Binder design against a YbjN domain-containing protein from Actinomycetaceae

Target sequence: MGWFTRRPRTRTAPAEDTVRPLSQERLTGILDAQGWHWVIDEDGDLGGNWEGNTFWFFLTGSDREVLQVQGALRDRLSLSELDALRLFIEDWHRDHYWPKCSYRVEEEDATVQLLASHTIDHEAGATDAQLLQQIRCALGTANQVFEAARETFALGGRTAD

Starting binder sequence: GESDAERRAAAKRRLLRAAEEAADYLNIDGDDIDDDDDVEDLLKYMKDLRKRLRKRNNGKDPEGERLLRKLKFARKEIFMEFLIR

Every structure and effect described here is a computed prediction, and none rests on a binding measurement.

Mutant 1. In helix 3 of the binder, F79 lies against the target's V39 and D41. What does F79K do to the starting design? Result: The change is predicted to be very harmful, and the complex can no longer be modelled with confidence. Lysine could in principle pair with D41, but it is probably a poor substitute for a ring covering the nonpolar V39.

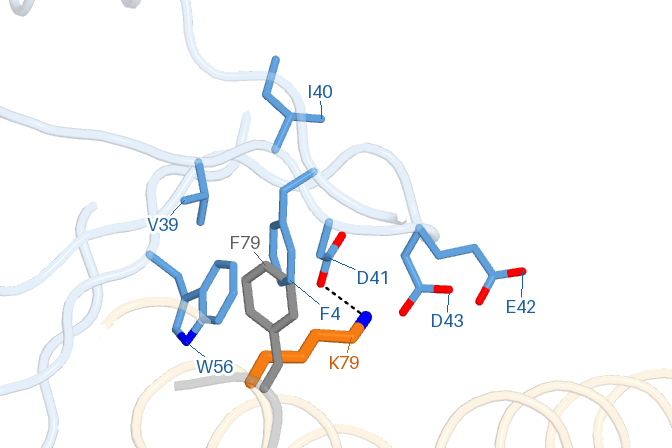
F79K near target V39, D41 and W56, with the old side chain in gray, the new one in orange and target residues in blue. Throughout, dashed lines are the polar contacts of just the one model drawn; only those that persist from model to model count as bonds in the text.

Mutant 2. The binder's R7, in helix 1, forms a salt bridge with target D75 while resting on the like-charged R74. How does R7Y compare with the start? Result: It comes out ahead in the prediction and becomes the running best. Tyrosine still rests on R74 and hydrogen-bonds to its backbone. An uncharged ring may be a good partner for that arginine, enough to make up for the lost salt bridge.

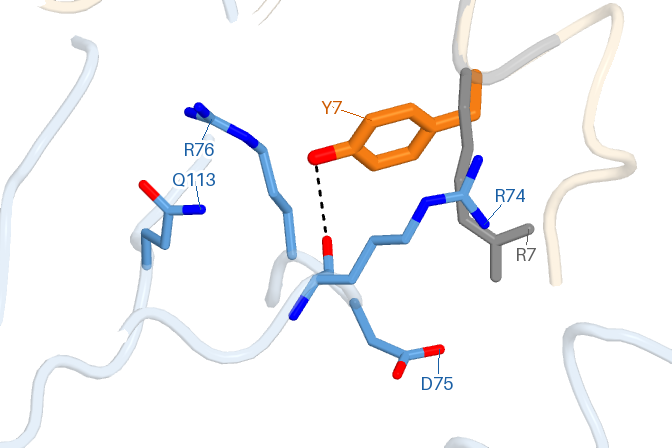
R7Y beside target R74, D75 and R76.

Mutant 3. K76, in binder helix 3, pairs with the target's D41, D43 and D45 and touches W56. What follows from K76V? Result: This change is expected to reduce affinity sharply. Valine keeps only the W56 contact, and the binder's F79 and M80 lose some packing. Although the binder's R54 and K72 pick up salt bridges, the aspartate cluster seems to need a long, positive side chain at position 76 itself.

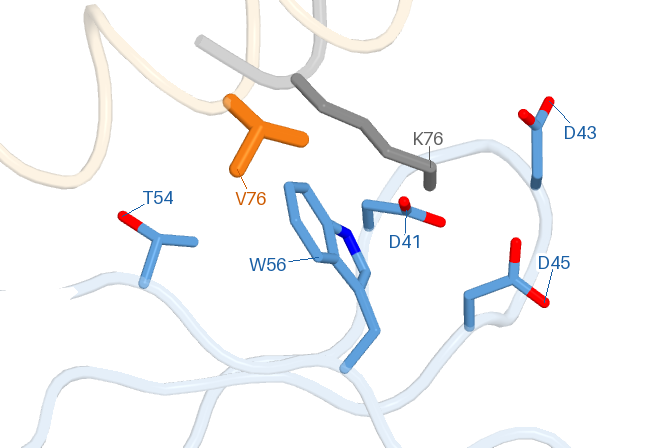
K76V with target D41, D43, D45 and W56.

Mutant 4. In binder helix 3, R75 pairs with target E42 and D43, while M80 lies across V39, G47, G48, T54 and W56 on the target's strands. How does R75H+M80Y fare? Result: The pair is predicted to be harmless but brings no gain, so it is not kept. Histidine hydrogen-bonds to E42, and tyrosine covers much of the methionine's patch, adding hydrogen bonds to D41 and W56. Gains at one position could be masking losses at the other.

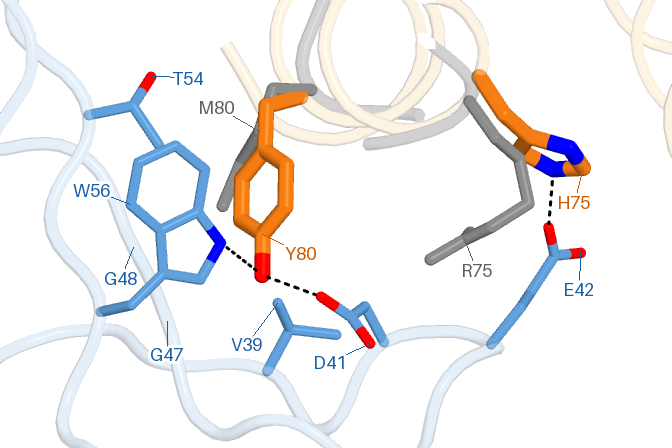
R75H+M80Y among target V39, D41, E42, T54 and W56.

Mutant 5. G1, at the binder's tip, only grazes target R158 and T159. Does G1S matter? Result: The prediction puts it level with the running best, which stays. Serine finds no lasting partner, so this end of the chain probably contributes little.

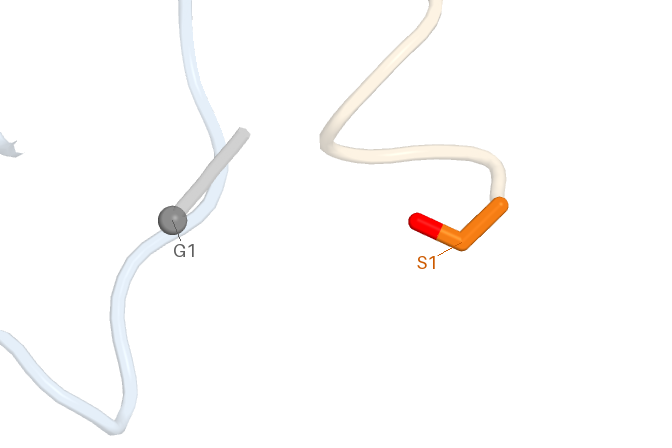
G1S, with the old binder laid onto the new pose and no target residue near enough to draw.

Mutant 6. The binder's Y7 rests on target R74 and bonds to its backbone, and K72 in helix 3 pairs with target D45. What is the effect of Y7Q+K72P? Result: The mutant falls far behind in the prediction and yields no reliable pose. Proline lacks the backbone NH that a helix needs and may distort helix 3, but the loss of the tyrosine ring could matter as well.

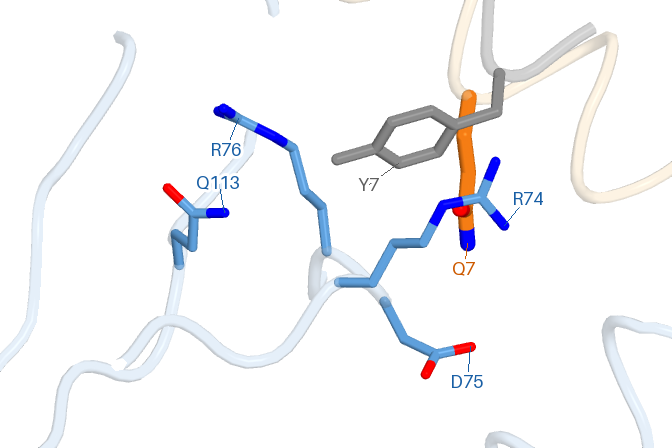
Y7Q near target R74 and D75, with the mutant laid onto the earlier design's pose.

Mutant 7. R14, in binder helix 1, lies along target R76, E106 and D109, sharing the charge of R76 and forming a salt bridge with D109. What happens with R14S? Result: It is predicted to be harmful. Serine manages only a hydrogen bond to E106. The arginine's reach and its pairing with D109 apparently outweigh any repulsion from R76.

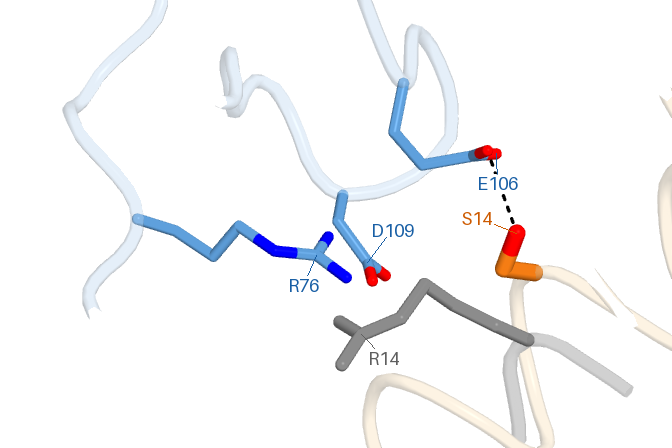
R14S facing target R76, E106 and D109.

Mutant 8. The binder's last residue, R85, hydrogen-bonds to target N49, T54 and the G52 backbone, close to the like-charged R74 that binder Y7 rests on. Where does Y7Q+R85L land? Result: A large reduction in affinity is expected. Glutamine still touches and hydrogen-bonds to R74, while leucine contacts N49 and R74 but cannot make the arginine's hydrogen bonds. Their loss is a plausible cause, though Y7Q, shared with mutant 6, may also be responsible.

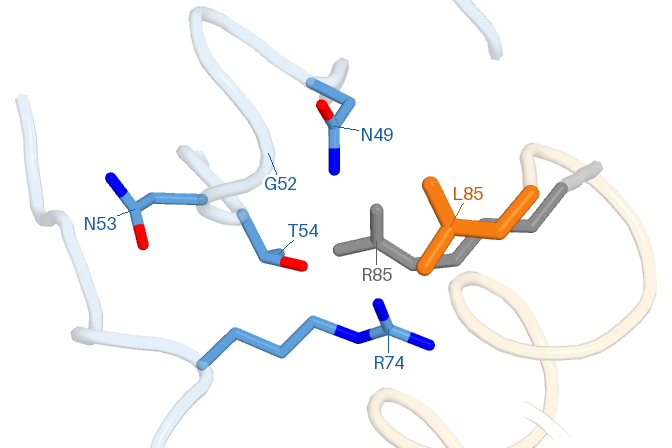
R85L near target N49, G52, T54 and R74.

Mutant 9. E21, in binder helix 1, sits near another negative charge, the target's E108. What does reversing the charge with E21K achieve? Result: The change is predicted to be harmless, no more, and is left behind. Lysine does form a salt bridge with E108. Such a pair on a target loop may be too exposed to water to add much.

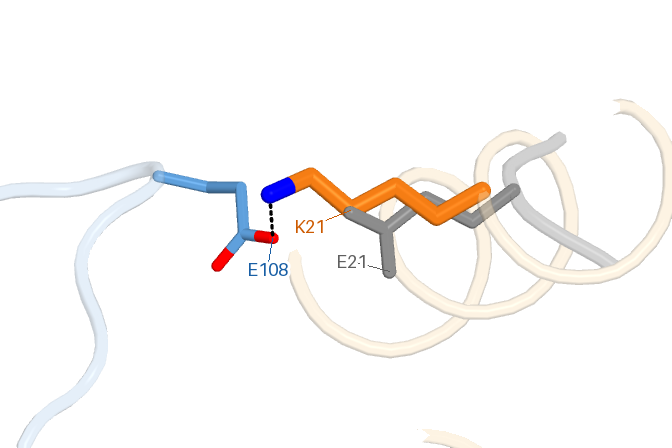
E21K next to target E108.

Mutant 10. In binder helix 3, K72 pairs with target D45, and R75 with E42 and D43. How does K72F+R75K compare? Result: Together the changes are expected to enhance affinity, and both enter the running best. Phenylalanine gives up the salt bridge to lie against target F58, lysine keeps the arginine's partners and adds D41, and the binder's F73 now reaches target L115. Wider nonpolar contact and better charge pairing may both contribute, and this mutant cannot separate them.

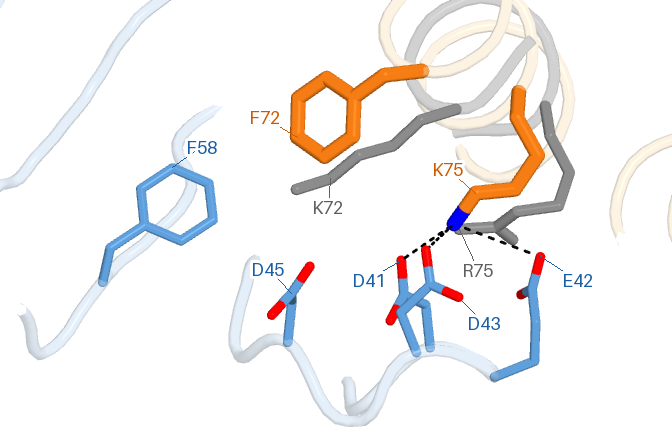
K72F+R75K with target D41, E42, D43, D45 and F58.

Mutant 11. N58, in a binder loop, has no persistent contact with the target. What comes of N58K? Result: Predicted affinity is essentially unchanged, as is the running best. Lysine finds no partner either, suggesting that added positive charge does little away from the interface.

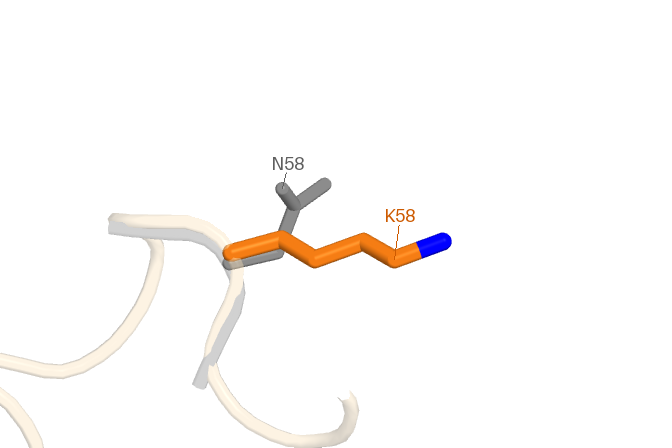
N58K, with no target residue near enough to draw.

Mutant 12. The binder's R14 pairs with target D109, and its F79 now covers target V39, D41 and W56. What does R14Q+F79D do? Result: The combination is predicted to be strongly harmful. Glutamine touches only E106, and aspartate, though still against W56, leaves V39 and sets a negative charge beside D41. Both changes probably cost something, since mutants 1 and 7 show each position to be sensitive on its own.

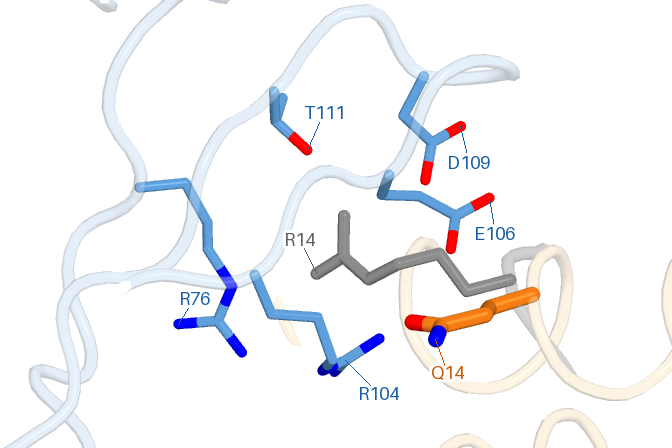
R14Q near target R76, E106 and D109.

Mutant 13. The binder's Y7 now rests on target R74 and hydrogen-bonds to D75, while K70 in helix 3 pairs with target E106 and E108. What is the outcome of Y7K+K70R? Result: It comes out about even in the prediction and is not adopted. Arginine preserves the pairing at position 70, and lysine lies on R74 and pairs with D75, much as the original R7 did. The contacts do not explain why tyrosine's earlier advantage is not missed here.

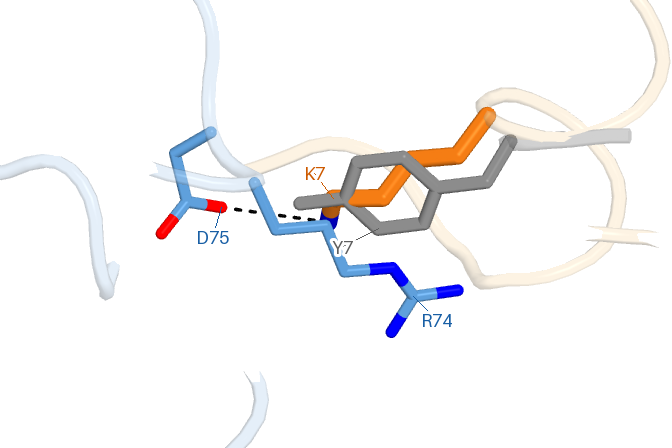
Y7K beside target R74 and D75.

Mutant 14. R50, in binder helix 2, forms a salt bridge with target D43. How does R50L turn out? Result: Predicted to be harmless, it offers no advantage and the running best stands. Leucine makes no stable target contact. The bridge may be dispensable because the binder's K75 and K76 also pair with D43.

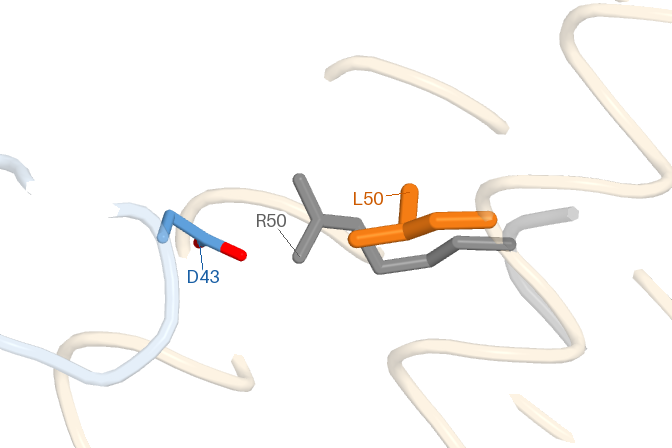
R50L near target D43.

Mutant 15. The binder's K75 pairs with target D41, E42 and D43, and its M80 covers G47, G48, T54 and W56. What about K75Y+M80W? Result: This mutant comes out behind in the prediction. Tyrosine trades the salt bridges for a hydrogen bond to the E42 backbone. Tryptophan reaches V39 and N49 but leaves W56, and the binder's R85 loses its bonds to N49 and G52. Lost charge or excess bulk could be the cause, although mutant 4 tolerated a similar exchange with smaller rings.

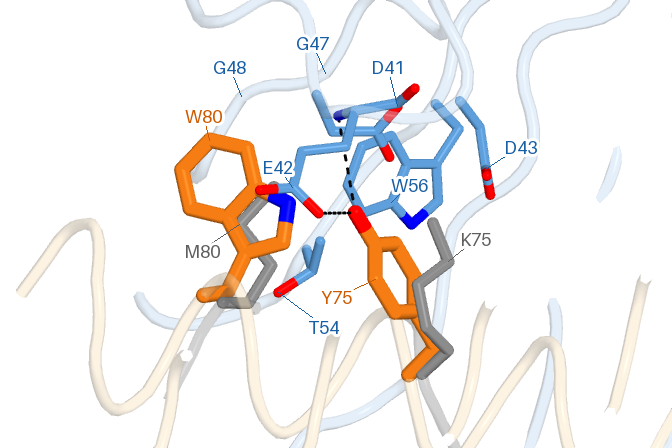
K75Y+M80W among target D41, E42, D43, T54 and W56.

Mutant 16. R17, in binder helix 1, lies against target E108, and I84, at the end of helix 3, touches target V39. What results from R17F+I84G? Result: The pair is predicted to be helpful and is carried into the running best. Phenylalanine keeps the E108 contact, while glycine only brushes H37, V39 and N49. The binder's M80 gains contact with V39 and N49, and its R85 with N49. Removing the isoleucine may let these neighbours settle closer, but neither change is tested alone.

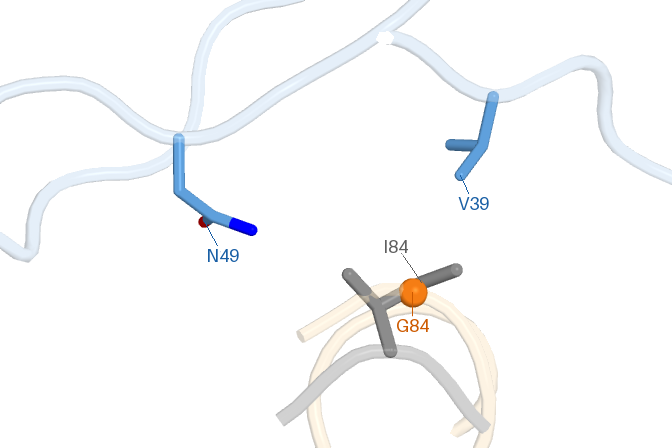
I84G near target V39 and N49.

Mutant 17. The binder's M80 now spans target V39, G47, G48, N49, T54 and W56, and E81 beside it pairs with target R74. How does M80L+E81Y perform? Result: Affinity is expected to drop steeply. Leucine retains only G48, T54 and W56, tyrosine touches R74 without a salt bridge, and the binder's R85 loses its hydrogen bonds. Shorter reach at 80 and lost charge at 81 may each unsettle the end of helix 3.

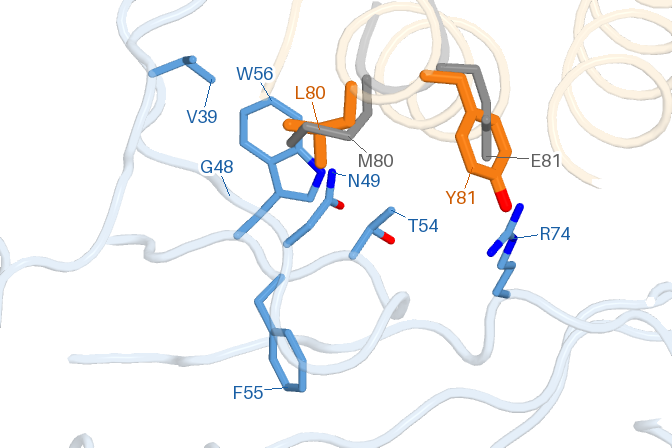
M80L+E81Y with target V39, G48, N49, T54, W56 and R74.

The best design overall is mutant 16, which carries R7Y+R17F+K72F+R75K+I84G. It comes out far ahead of the start in the prediction, with a confidently modelled interface.

Final binder sequence: GESDAEYRAAAKRRLLFAAEEAADYLNIDGDDIDDDDDVEDLLKYMKDLRKRLRKRNNGKDPEGERLLRKLFFAKKEIFMEFLGR

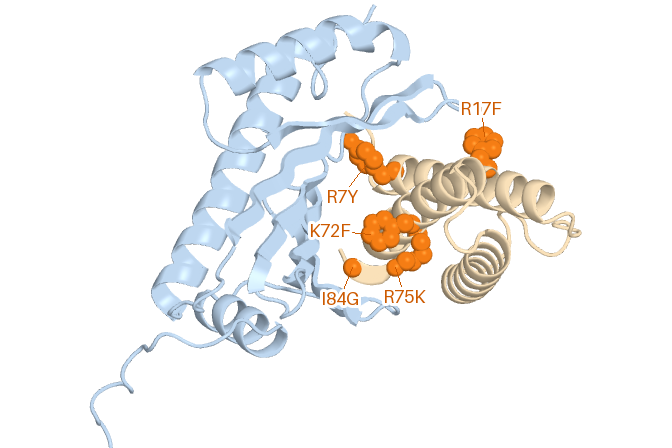
The final complex, with the target in pale blue, the binder in pale orange and the side chains that differ from the start as orange spheres.

For this target, the predictions favor a binder whose helix 3 combines positive charge with nonpolar packing. The clearest preferences are for lysine at binder position 76, facing the target's D41, D43 and D45, and phenylalanine at 79, over its V39 and W56. From helix 1, they favor arginine at 14, reaching target D109, and tyrosine at 7, against target R74, though lysine at 7 is tolerated alongside K70R.

Evidence from paired changes is less certain. It favors the binder's F72 against target F58, K75 by the acidic cluster, and F17 together with G84. It also supports keeping the binder's flexible M80 across the target's strands, E81 paired with target R74, and R85 bonded to target N49, G52 and T54.

The predictions argue against a charge at binder position 79, short side chains at 14 or 76 and, more tentatively, glutamine at 7 or proline within helix 3. The changes tried at binder positions 1, 21, 50 and 58 make little predicted difference, even where a salt bridge is gained or lost.